Side-chain swaps in a nanobody against a phytoplasma DUF2963 protein

The target is a DUF2963 domain-containing protein from Paulownia witches'-broom phytoplasma: MYSYDGKTIYSITEYDSKTRNLIKKTLYYSNGKISYITEYNPQTGNEIKYIAYKKDGKTIDSIIEYDPQIENRTKYTLYNSDGTIKMVQTF

The starting nanobody binder, numbered straight along its chain: QVQLVESGGGLVQAGGSLRLSCAASGYIGRRYFMGWFRQAPGKEREGVAAMNARGTITLYADSVKGRFTISRDKGKNTVYLQMDSLKPEDTATYYCAASAVPFRVESVDHWGQGTQVTVSS

Backbone model:
Amino acid sequence: MYSYDGKTIYSITEYDSKTRNLIKKTLYYSNGKISYITEYNPQTGNEIKYIAYKKDGKTIDSIIEYDPQIENRTKYTLYNSDGTIKMVQTF
Amino acid sequence: QVQLVESGGGLVQAGGSLRLSCAASGYIGRRYFMGWFRQAPGKEREGVAAMNARGTITLYADSVKGRFTISRDKGKNTVYLQMDSLKPEDTATYYCAASAVPFRVESVDHWGQGTQVTVSS
Repeated sequence: MYSYDGKTIYSITEYDSKTRNLIKKTLYYSNGKISYITEYNPQTGNEIKYIAYKKDGKTIDSIIEYDPQIENRTKYTLYNSDGTIKMVQTF
Repeated sequence: QVQLVESGGGLVQAGGSLRLSCAASGYIGRRYFMGWFRQAPGKEREGVAAMNARGTITLYADSVKGRFTISRDKGKNTVYLQMDSLKPEDTATYYCAASAVPFRVESVDHWGQGTQVTVSS
């Protein structure tokens, strides 16, 4: 896997040992900093959460959460550099 | 195969308006954001506006909030970017994109070819 601008990226994927479904995927830039994490529902294999990091690879930039019971209910949280919430939208 | 096709770019004077469209062919999935990135010469590609599949979430970069509006056709895989009060700083190639995470270049699964927007003084 690689970025649009030609920078090398890689991922580490974790699986549930019983179901063999994906539970987590972490994308890294080639410098080792985290870009984003995807979390999966191990029962359905569907994405339930995305955690995007700022360029430092430590500070959270935003989180997307999908409701496992209410189809299409989505929560988006955007964070300031100091870790406080800048914006929250739920749909 | 999913293809994204942009249109509506051009040359406009500062203060003017343009409307970009992006038509998607094929199935993108149900958990995606469709929207727009832009790239000026010598700069990194940056997110501009994004909308989720249902059209219930709209997101804007701070630099365009209040001036740009993303919208979509009901029942079609077409999104639009209405760009009002354009500034020379808005000059860039504008790319339609389908992404898992809004404003993240590395989460984009499908890119359009790009359409040039040039805003003159």

All structures and binding effects here are computed predictions; none come from measurements.

1. Q: In the binder's CDR3, Ala100 rests against target Tyr50, while Arg104 forms a salt bridge with target Asp61 and a hydrogen bond to the Tyr53 backbone. Were the binder to carry Ala100Pro + Arg104Lys, how would it fare relative to the starting design? A: Likely worse, and the start remains the running best. The mutant has no reliably predicted placement. Proline may strain the loop, or lysine may fail to reproduce arginine's bonding, but the pair cannot tell us which.

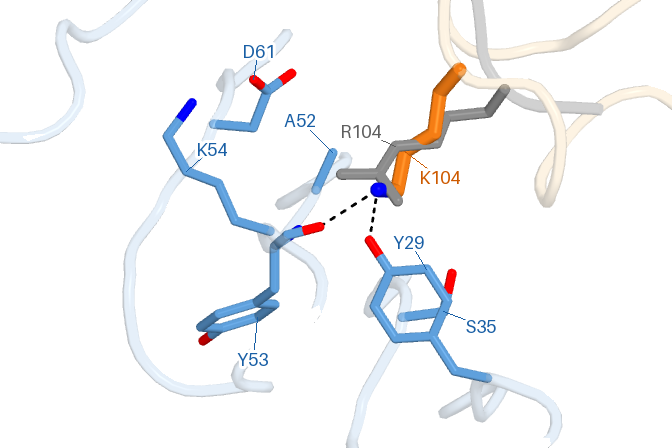
Arg104Lys near target Ser35, Tyr53 and Asp61, with the old side chain gray, the new one orange and target residues blue. Each close-up shows one of several predicted models, with close polar atoms joined by dashes; some don't hold up in repeat predictions, and the text doesn't count them.

2. Q: CDR2's Ile57 lies against target Thr74 and Phe91, and CDR3's Ala100 against Tyr50. What is the call on Ile57Phe + Ala100Arg: keep, cut or indifferent? A: Keep; predicted binding improves, and both swaps enter the running best. Phe57 spreads across target Tyr76, Met87, Gln89 and Phe91. Arg100 still meets Tyr50 and adds a salt bridge to Glu47 and a hydrogen bond to Tyr66. The binder also shifts, rearranging its CDR1 contacts. Wider nonpolar coverage and the new charge pair could both help.

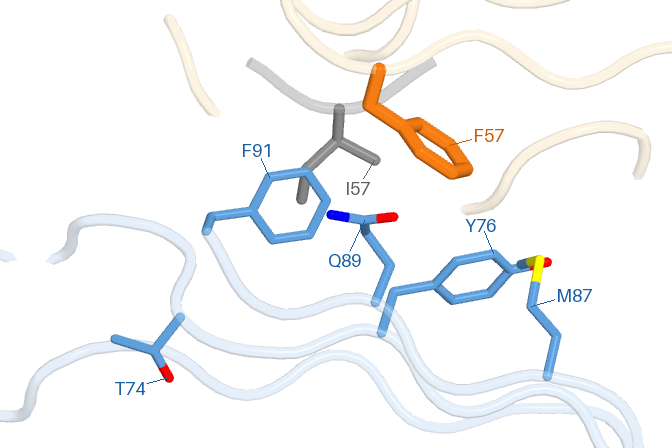
Ile57Phe among target Thr74, Tyr76, Met87, Gln89 and Phe91.

3. Q: CDR1's Tyr32 only grazes target Arg73. CDR3's Arg104 now hydrogen-bonds to target Tyr29, Ser35 and the Tyr53 backbone, and leans on Ala52. Would Tyr32Phe + Arg104Ser likely compromise the binder's hold? A: Yes, the predicted hold suffers badly, and no dependable docking emerges. Serine is probably too short to span arginine's partners, though the lost hydroxyl at 32 may also count.

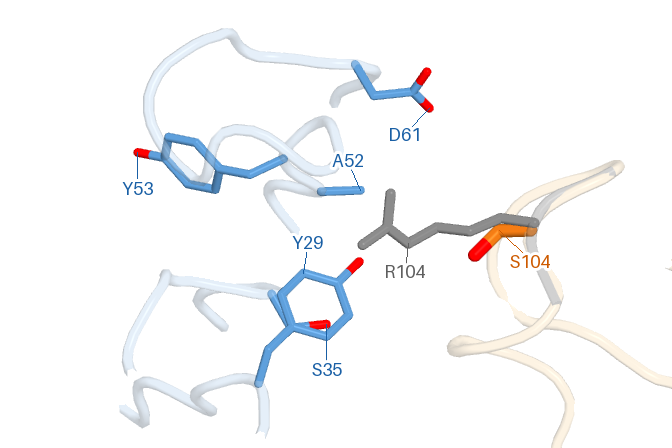
Arg104Ser laid onto the earlier design's pose, near target Tyr29, Ser35, Ala52, Tyr53 and Asp61.

4. Q: Beside Tyr32 and its faint contact with target Arg73, the binder's Phe33 sits against target Arg73 and Phe91. Does Tyr32Trp + Phe33Tyr weaken the interaction? A: Yes, the predicted interaction is far weaker, and the mutant's position is uncertain. Both swaps enlarge a CDR1 ring, so crowding is plausible, as is the cost of burying a new hydroxyl. Neither swap can be blamed alone.

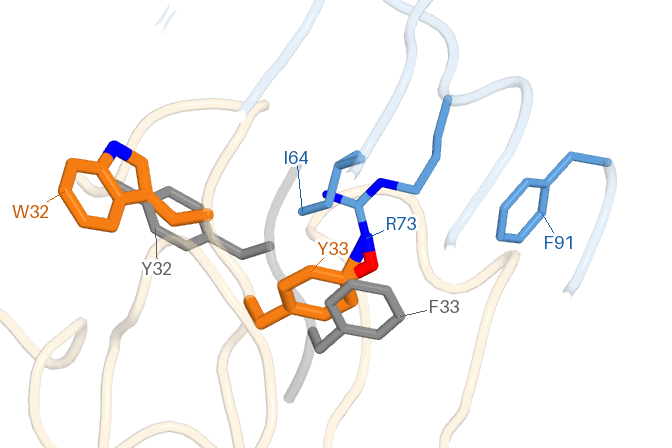
Tyr32Trp and Phe33Tyr near target Ile64, Arg73 and Phe91.

5. Q: CDR3's Pro102 rests on target Tyr76. What does Pro102Leu do to the strength of the complex? A: Nothing notable is predicted, so proline stays. Leu102 also lies against Tyr76 and adds a hydrogen bond to it involving the backbone, but binder Phe33 loses target Phe91 and binder Leu59 loses Met87. Either nonpolar side chain seems able to cover this tyrosine.

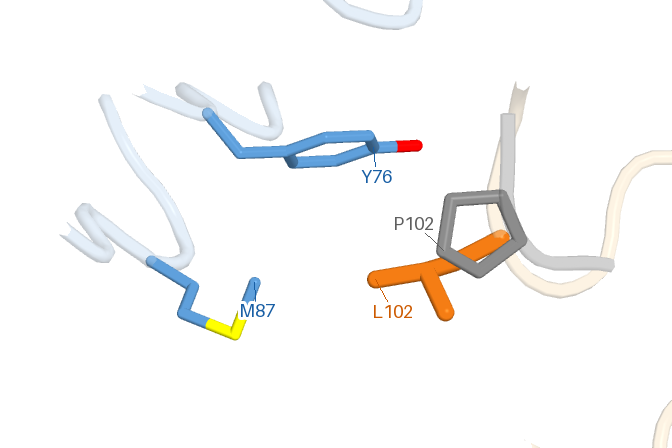
Pro102Leu beside target Tyr76 and Met87.

6. Q: CDR3's Val101 touches target Tyr50 and Ile64. Were the binder to carry Val101Phe, how would it fare against the running best? A: Likely better, and this mutant becomes the running best. Phe101 retains both partners and extends to target Ala52, Ser62 and Ile63. Elsewhere, binder Ser107 gains contact with target Tyr36, while CDR1 trades some polar bonds. The ring probably fills a largely nonpolar stretch of strand surface that valine only partly covers.

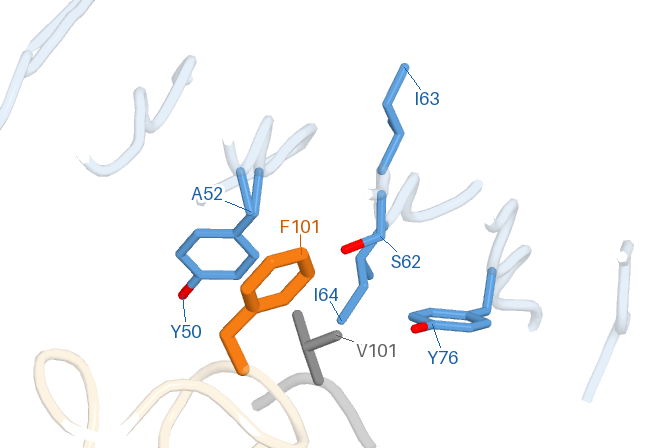
Val101Phe among target Tyr50, Ala52, Ser62, Ile63 and Ile64.

7. Q: CDR2's Phe57 covers target Tyr76, Gln89 and Phe91. CDR3's Glu106 hydrogen-bonds to target Tyr29 and Ser35 and lies along Ser35 and Tyr36. Is Phe57Ile + Glu106Asp a keep, a cut or a matter of indifference? A: Cut; predicted binding worsens. Ile57 no longer reaches Tyr76. Asp106 preserves both hydrogen bonds but rests against Tyr29 instead, and the binder's framework Glu44 loses a salt bridge to target Lys55. The lost ring is a reasonable suspect, although this mutant cannot separate the swaps.

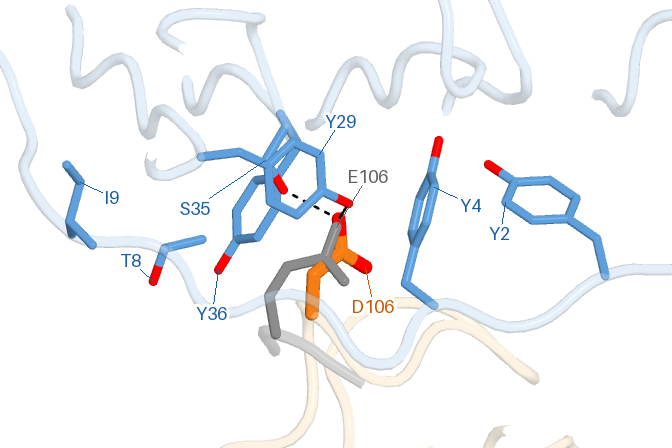
Glu106Asp near target Tyr29, Ser35 and Tyr36.

8. Q: The binder's Pro102 still sits against target Tyr76. Would Pro102Ser be likely to compromise the hold? A: Yes, the modelled hold is much poorer. Ser102 makes no lasting contact with the target, and binder Ser107 comes away from target Tyr36. Since leucine is tolerated here in an earlier background, the likely problem is the loss of nonpolar bulk against Tyr76, more than the loss of proline's rigidity.

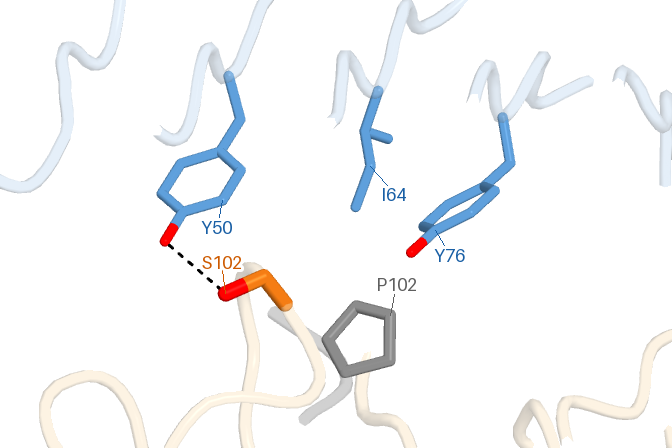
Pro102Ser near target Tyr50, Ile64 and Tyr76.

9. Q: Binder Phe57 meets target Tyr76, Gln89 and Phe91. Binder Arg104 bonds to the target's Ser35 and Tyr53 backbones, touches Ala52 and pairs with Asp61. Does Phe57Ile + Arg104Asn weaken the interaction? A: Yes, severely in the prediction, which settles on no trustworthy arrangement. Shortening side chains in both CDR2 and CDR3 may loosen two separate anchors at once.

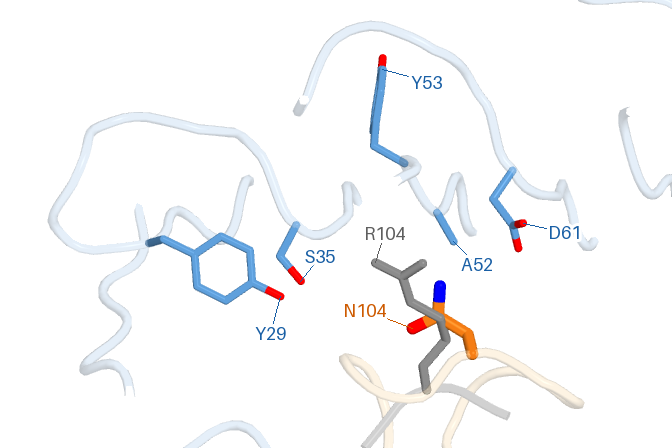
Arg104Asn near target Tyr29, Ser35, Ala52, Tyr53 and Asp61.

10. Q: In CDR1, Arg31 binds target Glu47 through a salt bridge and a backbone hydrogen bond, and lies against Tyr66. Binder Phe33 touches target Ile64 and Phe91. What does Arg31Met + Phe33Arg do to the strength of the complex? A: It is predicted to weaken it greatly, leaving no credible bound position. Methionine removes the charge facing an acid, while arginine puts a charge against nonpolar residues. Either mismatch could be responsible.

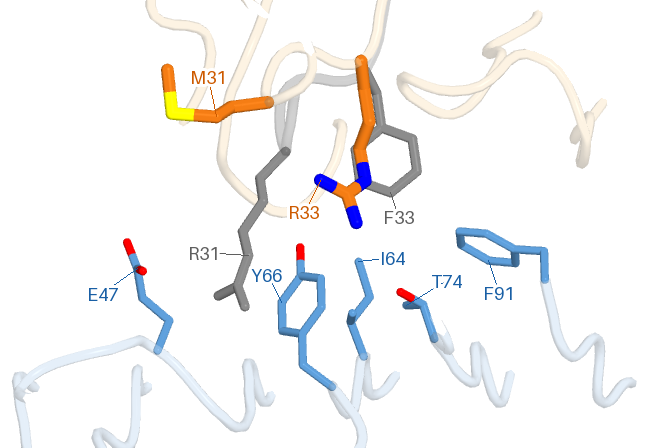
Arg31Met and Phe33Arg laid onto the earlier design's pose, near target Glu47, Ile64, Tyr66 and Phe91.

11. Q: The binder's Phe57 spans target Tyr76, Gln89 and Phe91. With Phe57Ile alone, how would the binder compare with the running best? A: Likely worse, so phenylalanine stays. Ile57 holds on to Gln89 and Phe91 but drops Tyr76, and binder Phe101 loses target Ser62. This isolates a benefit of phenylalanine at 57, probably because its broad ring bridges aromatic residues that isoleucine cannot reach together.

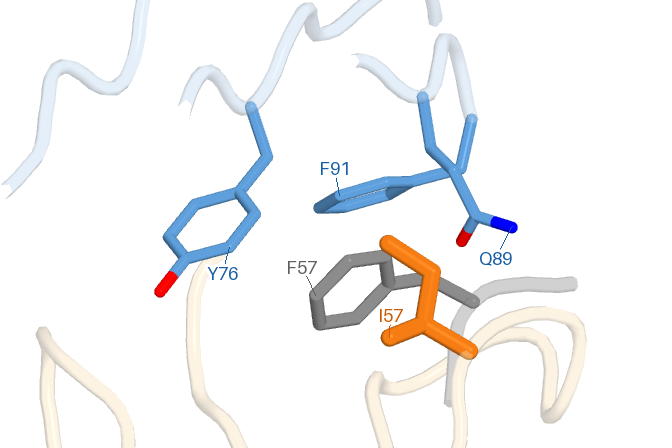
Phe57Ile beside target Tyr76, Gln89 and Phe91.

12. Q: CDR1's Arg30 hydrogen-bonds to target Asn72. What is the call on Arg30His: keep, cut or indifferent? A: Indifferent; predicted binding is flat, and arginine remains. His30 finds no consistent partner on the target. The bond to this target loop evidently adds little, perhaps because water competes well for it.

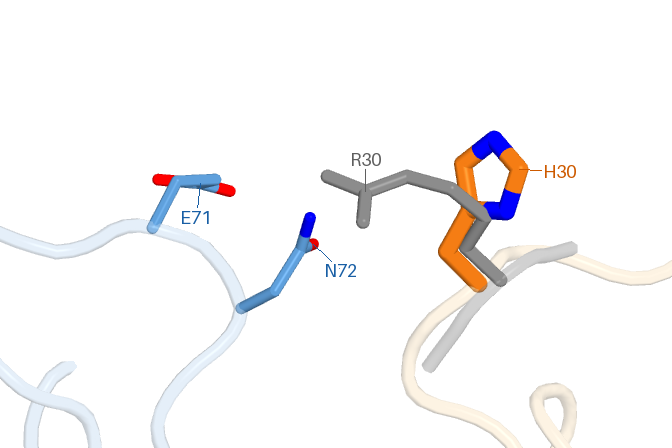
Arg30His near target Glu71 and Asn72.

13. Q: Binder Glu106 hydrogen-bonds to target Tyr29 and Ser35 and lies along Ser35 and Tyr36. Would Glu106Asp by itself compromise the hold? A: Unlikely; the hold is predicted to tighten, and the mutant becomes the running best. Asp106 keeps both hydrogen bonds and settles against Tyr29, while binder Arg54 gains contact with target Asn72. The contacts do not clearly explain the gain, though a shorter acid may give up less flexibility to make the same bonds. The setback in mutant 7 therefore probably comes from Phe57Ile.

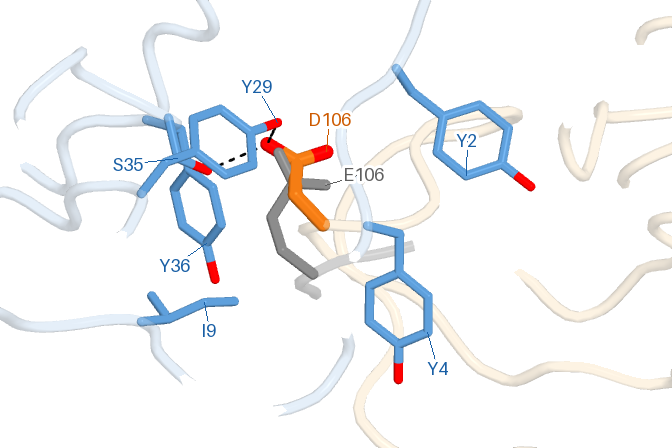
Glu106Asp beside target Tyr29, Ser35 and Tyr36.

14. Q: Binder Arg104 links the target's Ser35 and Tyr53 backbones, Ala52 and the charge of Asp61. Does Arg104Ile weaken the interaction? A: Yes, the computed interaction weakens, and arginine stays. Of those partners, Ile104 retains only Ala52. The binder picks up contacts from Leu59 to target Tyr76 and from Asp62 to target Lys86, but these apparently cannot repay the lost salt bridge and hydrogen bonds.

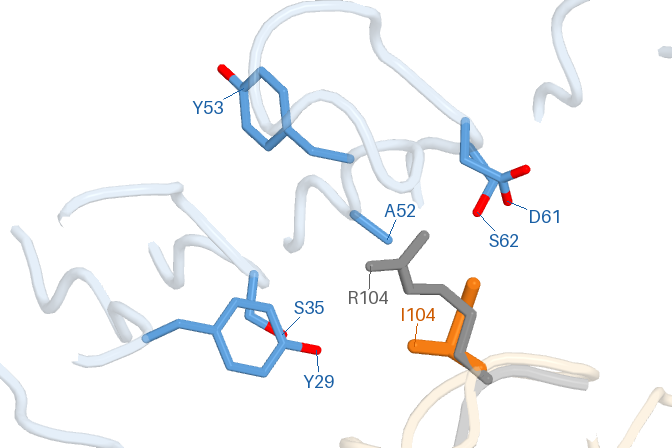
Arg104Ile near target Ser35, Ala52, Tyr53 and Asp61.

15. Q: Binder Arg104 has those same ties to target Ser35, Ala52, Tyr53 and Asp61. What does Arg104Asn alone do to the strength of the complex? A: It weakens it in the prediction, so the running best stands. Asn104 merely brushes target Ser35, Tyr36 and Ala52, and binder Phe101 loses Tyr36. Being polar seems insufficient here: the site probably needs arginine's reach and charge as well as its hydrogen-bond donors.

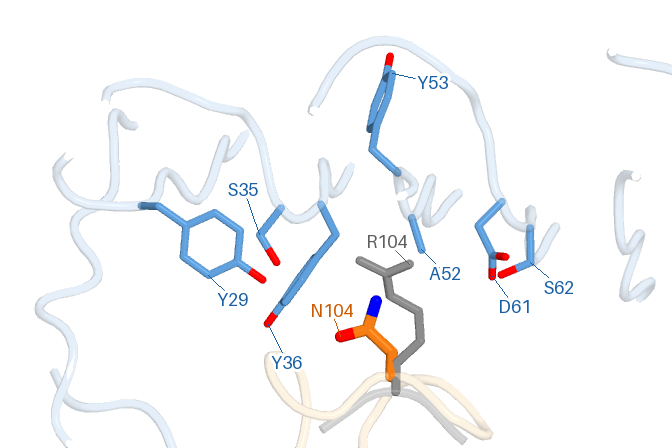
Arg104Asn among target Ser35, Tyr36, Ala52, Tyr53 and Asp61.

16. Q: Unlike Arg104, with its bonds to target Ser35, Tyr53 and Asp61, CDR3's Asp109 has no regular contact with the target. Were the binder to carry Arg104Asn + Asp109Ala, how would it fare against the running best? A: Likely far worse. Asn104 again only skims the surface, and Ala109 has no stable partner. Binder Phe101 now loses target Ile51 as well as Tyr36, and binder Leu59 loses Met87. The drop exceeds that of Arg104Asn alone, hinting that Asp109 helps indirectly, perhaps by supporting the shape of CDR3.

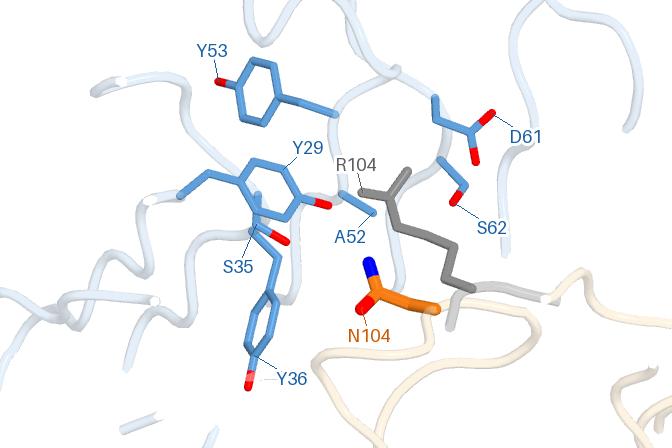
Arg104Asn near target Tyr29, Ser35, Tyr36, Ala52, Tyr53 and Asp61.

17. Q: CDR3's Val105 touches target Tyr2. What is the call on Val105Pro: keep, cut or indifferent? A: Indifferent; predicted binding holds level, and valine remains. Pro105 rests against target Tyr4 instead. Trading one small nonpolar contact with a tyrosine for another seems to be an even exchange.

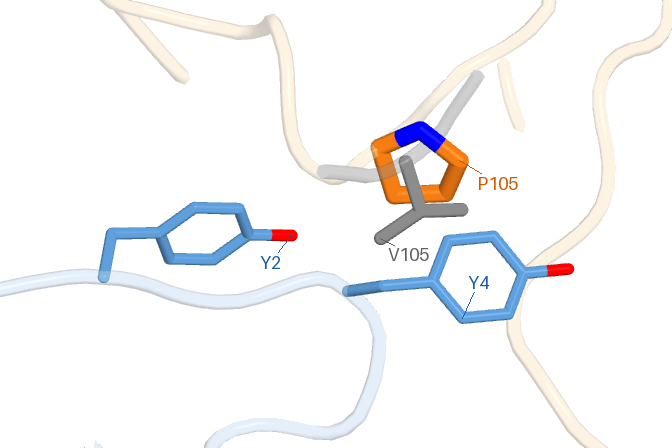
Val105Pro beside target Tyr2 and Tyr4.

The best design overall is mutant 13, carrying Ile57Phe + Ala100Arg + Val101Phe + Glu106Asp. It is predicted to bind far better than the start, with moderate confidence in the modelled interface.

Its sequence is: QVQLVESGGGLVQAGGSLRLSCAASGYIGRRYFMGWFRQAPGKEREGVAAMNARGTFTLYADSVKGRFTISRDKGKNTVYLQMDSLKPEDTATYYCAASRFPFRVDSVDHWGQGTQVTVSS

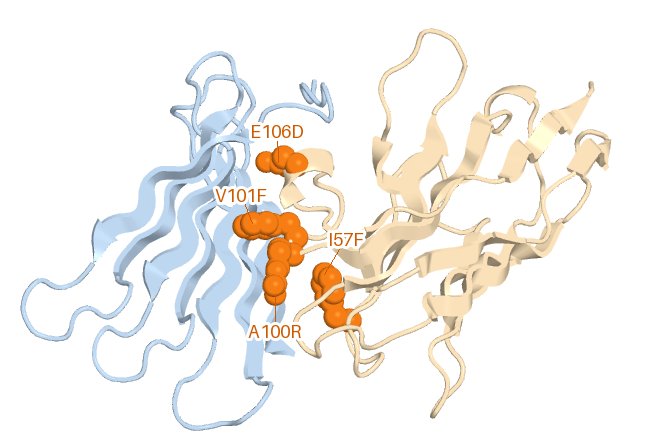
The whole final complex, with the target pale blue, the binder pale orange and the side chains that differ from the start as orange spheres.

So what does this target want from a binder? The predictions favor broad nonpolar side chains laid across its strands. Phenylalanine at binder position 57 covers target Tyr76, Met87, Gln89 and Phe91, and phenylalanine at 101 covers the patch around Tyr36, Tyr50, Ala52 and Ile64. Position 102 needs nonpolar bulk against target Tyr76, for which proline or leucine serves.

They also favor two precisely sized charged residues in CDR3: arginine at 104, reaching target Asp61 and the Ser35 and Tyr53 backbones, and aspartate at 106, bonding to target Tyr29 and Ser35. In CDR1, Arg31 facing target Glu47 and Phe33 against target Ile64 and Phe91 look worth preserving, although the evidence comes only from paired swaps. Binder Arg100 is carried along without being tested alone, and it is not among the final design's main contacts. Positions 30 and 105 each tolerate the one alternative tried.

The predictions disfavor shrinking the ring at 57, putting a small polar residue at 102, replacing the arginine at 104, and enlarging the rings at 32 and 33 together. They also suggest caution with binder Asp109, since a residue may matter even when it stays clear of the target.